Mutating a minibinder against lipoprotein LpqN

The target is lipoprotein LpqN from an unclassified Agreia, possibly a single domain of it.

Target sequence: MTSRISYPGPQFPAPVALSLDLPEGWVGNPTSGTVLAAFKPGSSNEFTPNVVVTTSRFGADYRVESAVEAVQQSVNEIPDAVVLGSETLDIAGFPGFRIEFSFTDPRVGTLVQAVRVVVVANGGVSDLVTVTGSATATQAKTMWSEVQAVQQSLTASV

Starting binder: MPSEDEREFERRARLEREQRRRLREYRRLLEMFEEALERYEEEREEEEEGEEDREEEEFEFFIFNVLLFSLIFELRLMIRILEQALRR

Computed backbone of the complex, before any changes:
Amino acid sequence: MTSRISYPGPQFPAPVALSLDLPEGWVGNPTSGTVLAAFKPGSSNEFTPNVVVTTSRFGADYRVESAVEAVQQSVNEIPDAVVLGSETLDIAGFPGFRIEFSFTDPRVGTLVQAVRVVVVANGGVSDLVTVTGSATATQAKTMWSEVQAVQQSLTASV
Amino acid sequence: MPSEDEREFERRARLEREQRRRLREYRRLLEMFEEALERYEEEREEEEEGEEDREEEEFEFFIFNVLLFSLIFELRLMIRILEQALRR
Repeated sequence: MTSRISYPGPQFPAPVALSLDLPEGWVGNPTSGTVLAAFKPGSSNEFTPNVVVTTSRFGADYRVESAVEAVQQSVNEIPDAVVLGSETLDIAGFPGFRIEFSFTDPRVGTLVQAVRVVVVANGGVSDLVTVTGSATATQAKTMWSEVQAVQQSLTASV
Repeated sequence: MPSEDEREFERRARLEREQRRRLREYRRLLEMFEEALERYEEEREEEEEGEEDREEEEFEFFIFNVLLFSLIFELRLMIRILEQALRR
């Protein structure tokens, strides 16, 4: 009787396949530490709105509630952060959570950030996918829907 | 044939190795970004050195203006989660 081991395989599957759709004016840019990154170029004197995606792998029993607690802790540590809203929801068909908040930075002014976390069950593991978008409050008055659209376009398949 | 316990051990060992590798990568990147931000804040009083100065300024501009806040937030978040997972 023969047996087989493999990689990727049932015990350690291939990375989650991810995509974002980019509106007009947005470009993708390979960036160390991210699996996807996109931004909307503007003048050289302005903050550049962007969305980044990272992933990490955990055991199959990793729960979205643990990711939610970690995100909330991270936001609570930002001085002067104001939570604009949050909700638990399915993201890309998997358990997820999103939070939007603002804080003031002395160099760029008030920033708005939107963070999404989603726990993607992937065979014998769970892949945590995070999606973070940022723009200044001034930029958000006219283009926050574009950041939201990029984030909402996330697909995740296993 | 490996037993179910042996398969679980191998999966956990592989998972732990990947988590530790990812944690080291994220920590290194965060340190690089924080150092770049600190240099940017300390004013530009460097001597003019031609092409090398231009490339360093362009890298710091890219970091500061394009991805800084989203990437720093995500790196800190992922480091937190990975540290929690590895301490169990």

All structures and binding outcomes here are computed predictions, not laboratory measurements.

1. Problem: Is the binder's E25Q variant predicted to bind more strongly? Solution: No, it appears comparable. Neither glutamate nor glutamine makes a steady target contact at this site in helix 1, so the charge probably matters little. The starting binder remains the working design.

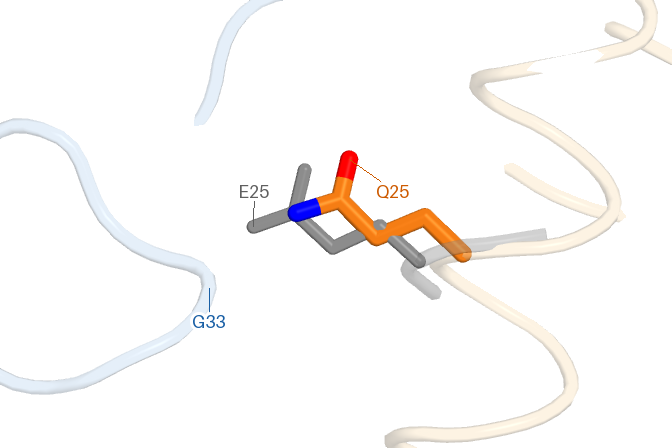
E25Q near target Gly33, with the old side chain gray, the new one orange and the target blue. These views use one predicted model apiece and draw its polar contacts as dashes; some don't hold up in repeat predictions, and the text doesn't count them.

2. Problem: Would F73L make the binder better? Solution: Probably not; its predicted binding looks far worse. Phe73, on helix 2, nestles among target Ser74, Val75, Ile78, Phe101 and Val115. Leucine only grazes the target, and binder Phe69 and Ser70 also lose contacts. The smaller side chain seems unable to fill this largely hydrophobic pocket, and Phe73 stays.

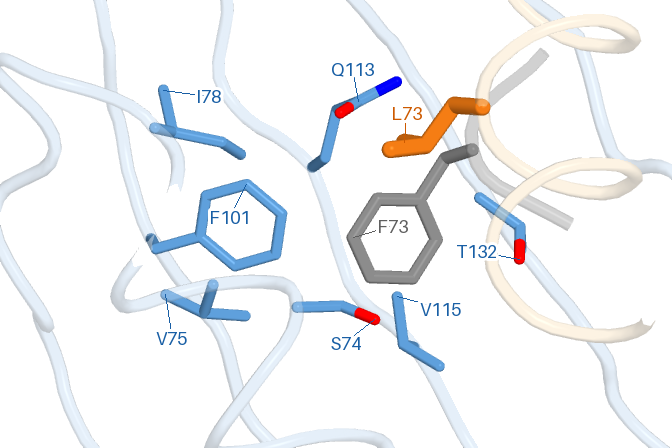
F73L with target Val75, Ile78, Phe101 and Val115.

3. Problem: How does R11P fare? Solution: Predicted binding is about unchanged. Proline keeps this helix 1 position against target Gln11 but loses arginine's hydrogen bond to the backbone of target Gly124, suggesting that the bond is dispensable. The mutation is not kept.

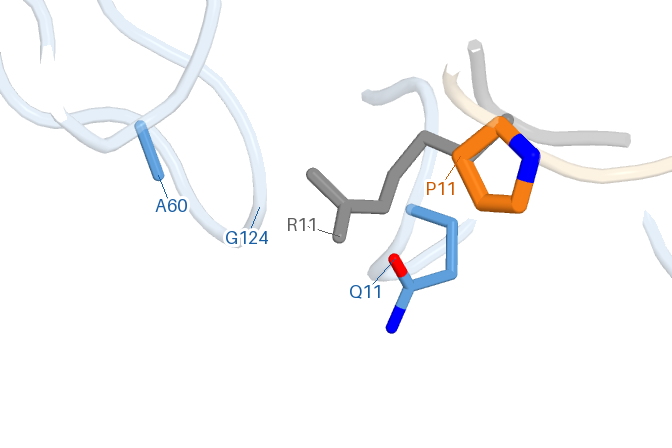
R11P with target Gln11 and Gly124.

4. Problem: What is the expected effect of S70A with L77P? Solution: They are expected to diminish binding greatly, and both are dropped. On helix 2, Ser70 hydrogen-bonds to target Asn50 and Ser134, while Leu77 rests on target Ala70 and Val71. Their replacements hardly reach the target. Alanine lacks the hydroxyl and proline may distort the helix, but this step cannot separate the effects.

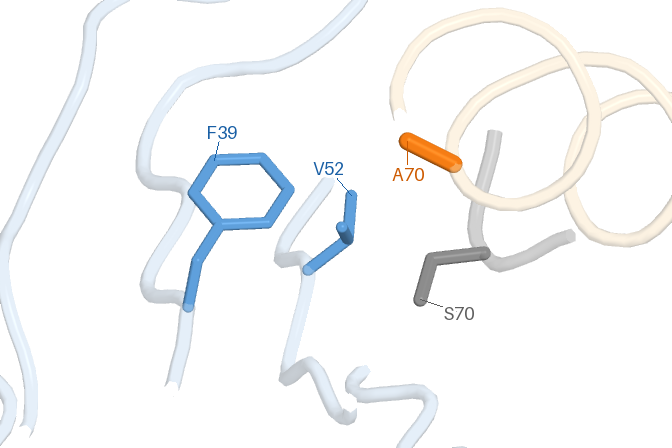
S70A with target Phe39 and Val52, the old binder laid onto the new pose.

5. Problem: Does the variant with S70Q and F73M lose affinity? Solution: Yes, predicted affinity falls steeply, and the pair is discarded. The binder cannot be placed reliably, so there are no new contacts to interpret. Glutamine may be too long for serine's polar niche, and methionine may substitute poorly for a flat ring.

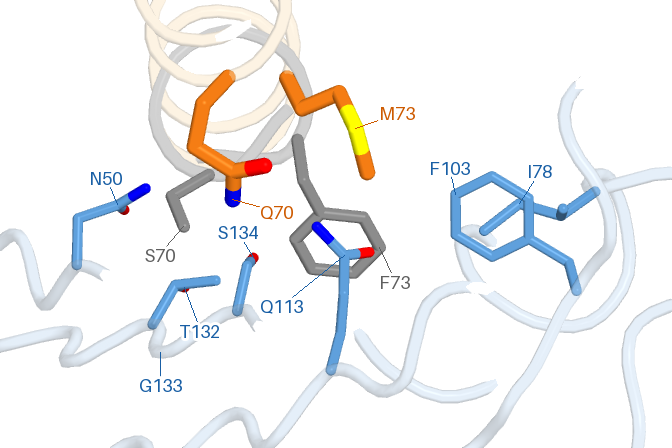
S70Q and F73M laid onto the earlier design's pose, with target Asn50, Ile78, Phe103 and Ser134.

6. Problem: Briefly, what does L77M do to binding? Solution: It is predicted to impair it, so Leu77 stays. Methionine keeps target Val71 but trades target Ala70 for Val115 and Thr130, while binder Val66 and Glu74 each lose a hydrogen bond. Its longer reach may disturb the seating of helix 2.

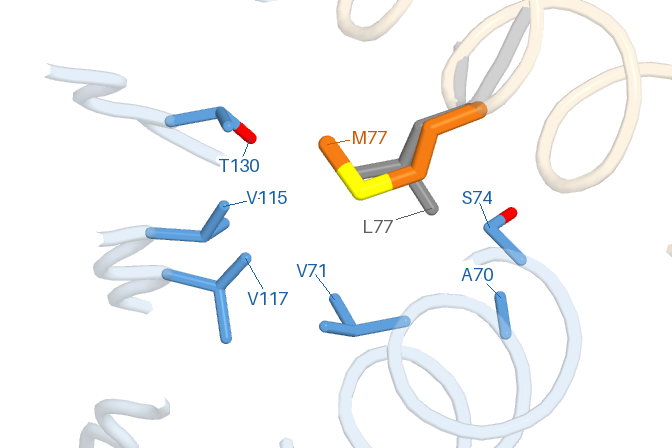
L77M with target Ala70, Val71, Val115 and Thr130.

7. Problem: Is the L67F variant predicted to bind more strongly? Solution: Yes, it appears to. Leu67, on helix 2, touches target Thr31 and Asn50. Phenylalanine keeps both and extends over target strand residues Ala37, Ala38, Phe39 and Val52, while binder Phe62 gains contacts too. The broad ring probably covers this mostly nonpolar surface more fully. L67F joins the working design.

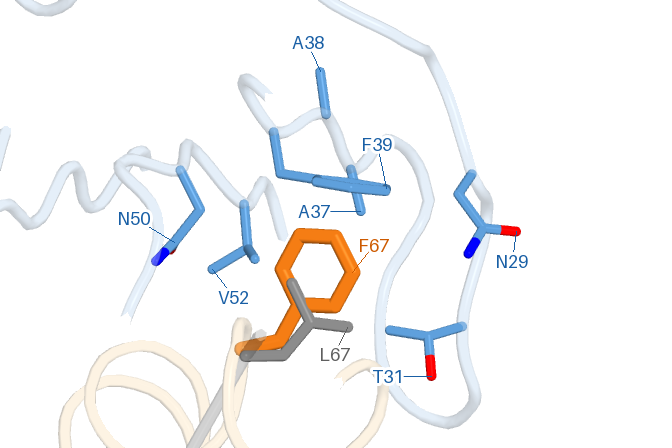
L67F with target Thr31, Ala37, Ala38, Phe39, Asn50 and Val52.

8. Problem: Would L15M with E74I make the binder better? Solution: Probably not; modelled binding looks far worse, and neither is kept. On helix 1, Met15 retains target Arg57 and Phe58 but loses Phe12. On helix 2, Glu74 hydrogen-bonds to the side chains of target Thr54 and Thr132, to their backbones and to that of Val131. Isoleucine keeps some packing but none of these bonds, a likely cause, though not one isolated here.

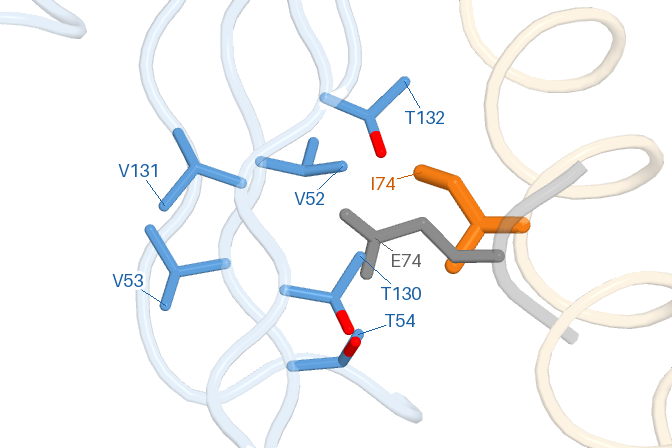
E74I with target Val52, Thr54, Val131 and Thr132.

9. Problem: How do E41R and V66S fare together? Solution: Predicted binding improves. On helix 1, Glu41 lies against target Arg107, whereas Arg41 forms a salt bridge with target Asp105. On helix 2, Ser66 gives up valine's contact with target Phe39, meets target Phe47 and hydrogen-bonds to the backbone of target Thr48. Either new polar link to the target's loops could help, so neither mutation gets sole credit. Both enter the working design.

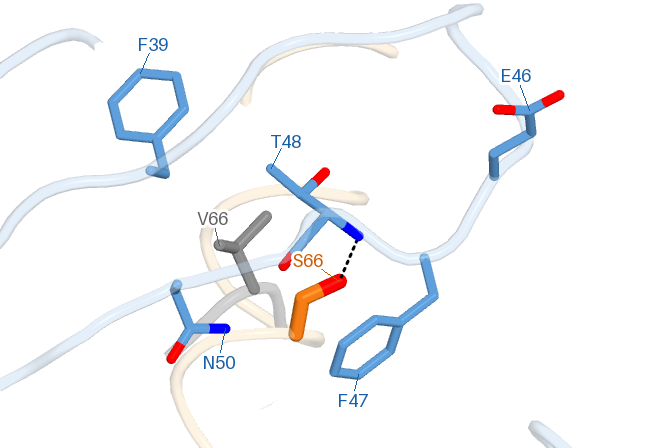
V66S with target Phe39, Phe47, Thr48 and Asn50.

10. Problem: What is the expected effect of E45R with A85E? Solution: They are expected to have little effect. Position 45, on helix 1, has no stable target contact with either side chain. Near the end of helix 2, Glu85 keeps alanine's contact with target Phe58 and adds Tyr62, without evident benefit. The working design stands.

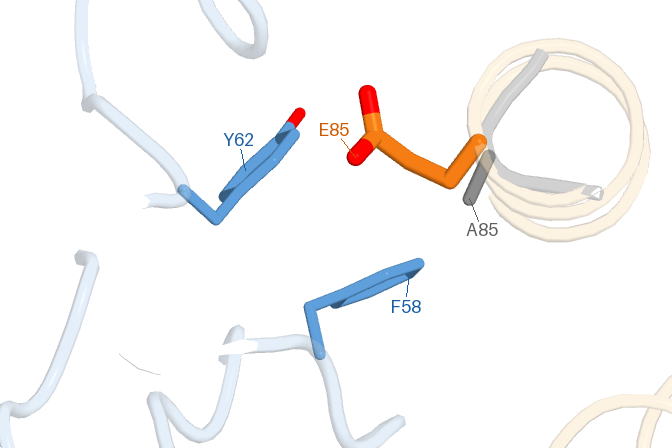
A85E with target Phe58 and Tyr62.

11. Problem: Does the F59R variant lose affinity? Solution: No, predicted affinity is preserved. Phe59, on helix 2, leans on target Pro41, while arginine merely brushes target Gly42 and Ser44. The ring's loop contact seems to contribute little. With no gain, the mutation is left out.

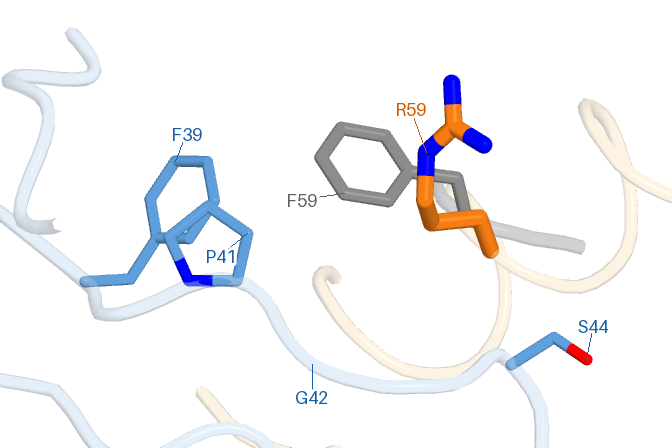
F59R with target Pro41, Gly42 and Ser44.

12. Problem: Briefly, what does F69P do to binding? Solution: It is predicted to impair it severely. Phe69, on helix 2, sits against target Phe47, Asp105, Val108 and Leu111, and its backbone hydrogen-bonds to target Gln113. Proline leaves only glancing contacts and loses that bond. Both the missing ring and a strained helix may contribute, and Phe69 stays.

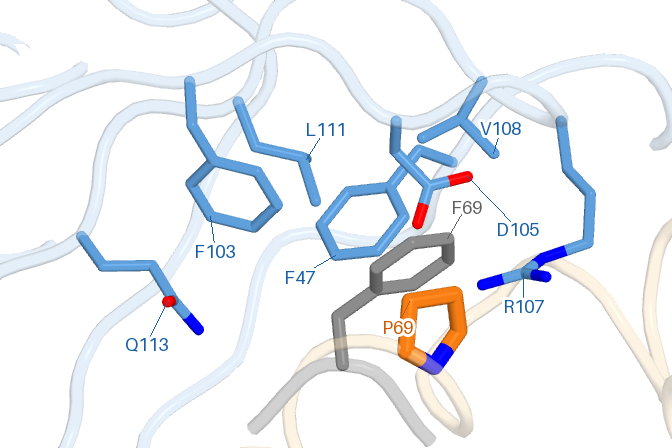
F69P with target Phe47, Asp105, Val108, Leu111 and Gln113.

13. Problem: Is the variant with E10A and F62I predicted to bind more strongly? Solution: No, it appears comparable and is not adopted. Position 10, on helix 1, has no lasting target contact before or after. Phe62, on helix 2, meets target Ser44 and Asn45, whereas isoleucine only skims that loop, so a ring seems optional here.

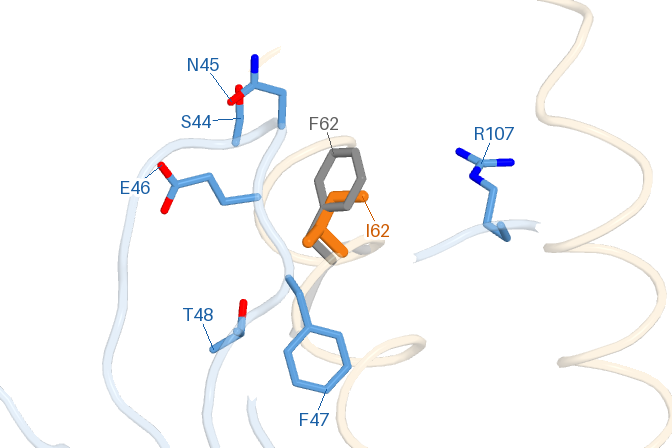
F62I with target Ser44, Asn45, Glu46, Phe47 and Thr48.

14. Problem: Would L15I with F67W make the binder better? Solution: Probably not; predicted binding looks worse, and both are set aside. Ile15 adds contacts with target Phe12 and Val125. Trp67 touches target Thr31 and Phe39 but loses Ala37, Ala38, Asn50 and Val52, and binder Arg41 loses its salt bridge. Tryptophan may be too bulky to lie where phenylalanine does, although L15I could share the blame.

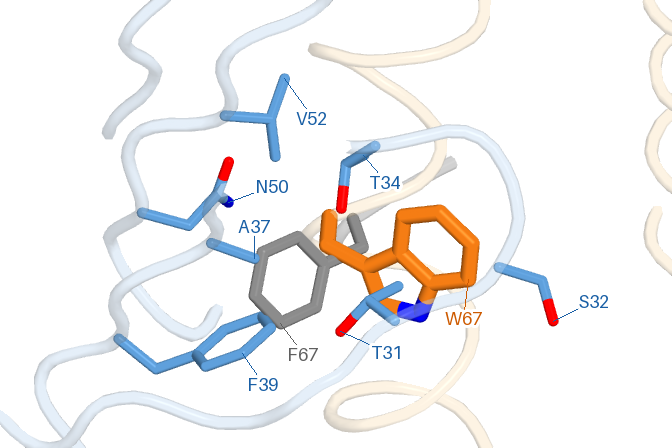
F67W with target Thr31, Ala37, Phe39, Asn50 and Val52.

15. Problem: How does E74K fare? Solution: Predicted binding is greatly impaired, so Glu74 stays. Lysine touches only target Thr54, and glutamate's hydrogen bonds vanish, as do those of binder Tyr26. Neither a lysine nor an isoleucine side chain can accept hydrogen bonds as a carboxylate does, which plausibly explains both this step and step 8.

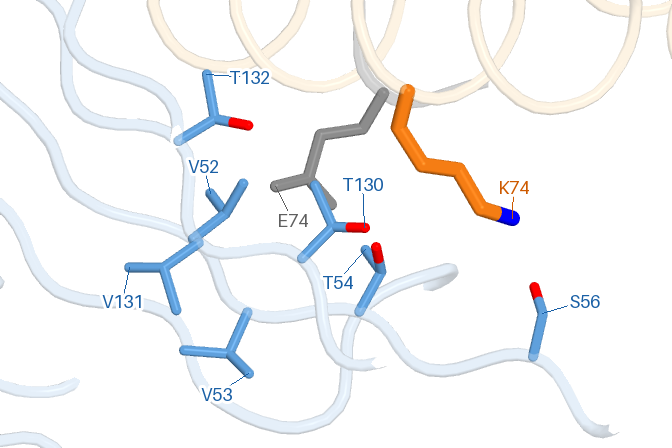
E74K with target Thr54, Thr130, Val131 and Thr132.

16. Problem: What is the expected effect of F73Y? Solution: It is expected to diminish binding sharply, and is rejected. Tyrosine leaves phenylalanine's pocket, instead touching target Phe103 and hydrogen-bonding to target Asp105. Together with the leucine and methionine variants, this suggests a pocket that needs a full ring but accommodates a hydroxyl poorly.

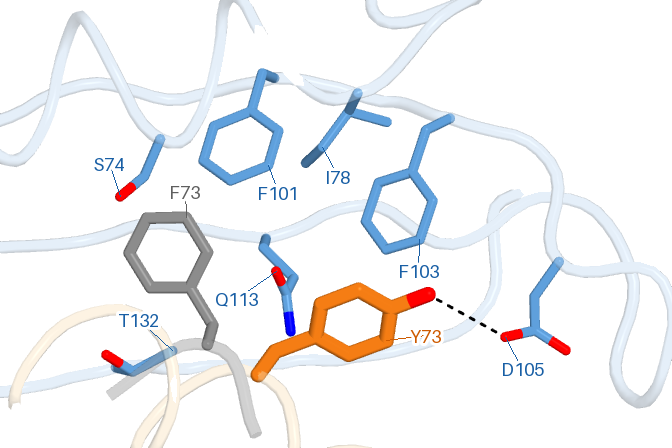
F73Y with target Ile78, Phe101, Phe103 and Asp105.

The best design comes from step 9, carries E41R, V66S and L67F, and is predicted to bind better than the starting binder.

Final binder: MPSEDEREFERRARLEREQRRRLREYRRLLEMFEEALERYREEREEEEEGEEDREEEEFEFFIFNSFLFSLIFELRLMIRILEQALRR

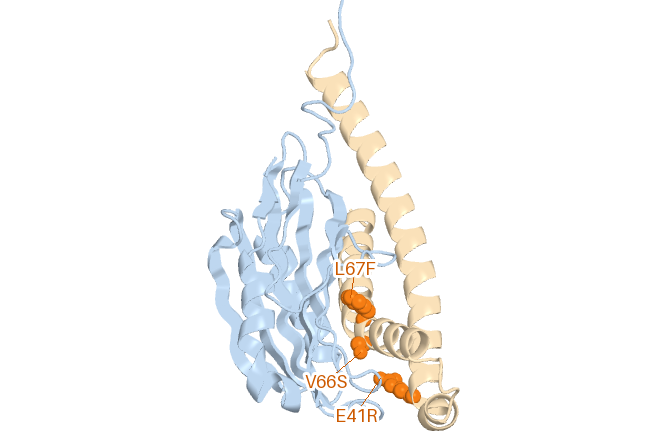
The final complex, with the target pale blue, the binder pale orange and the side chains changed by E41R, V66S and L67F as orange spheres.

What does this target want from a binder? The predictions favor an interface carried by helix 2, with phenylalanine at binder positions 67, 69 and 73 against largely hydrophobic surfaces, and leucine at 77. Among these, they favor Glu74 for its hydrogen bonds to the target's strands, and probably the small hydroxyl side chain of Ser70, which is changed only alongside other mutations. Binder Arg41 and Ser66 are favored as a pair, making polar links to the target's loops.

The substitutions tried at binder positions 10, 11, 25, 45, 59, 62 and 85 make little predicted difference. The predictions argue against proline in the binding stretch of helix 2, a hydrophobic or positive residue at 74, leucine or tyrosine at 73, methionine at 77 and, less certainly, tryptophan at 67.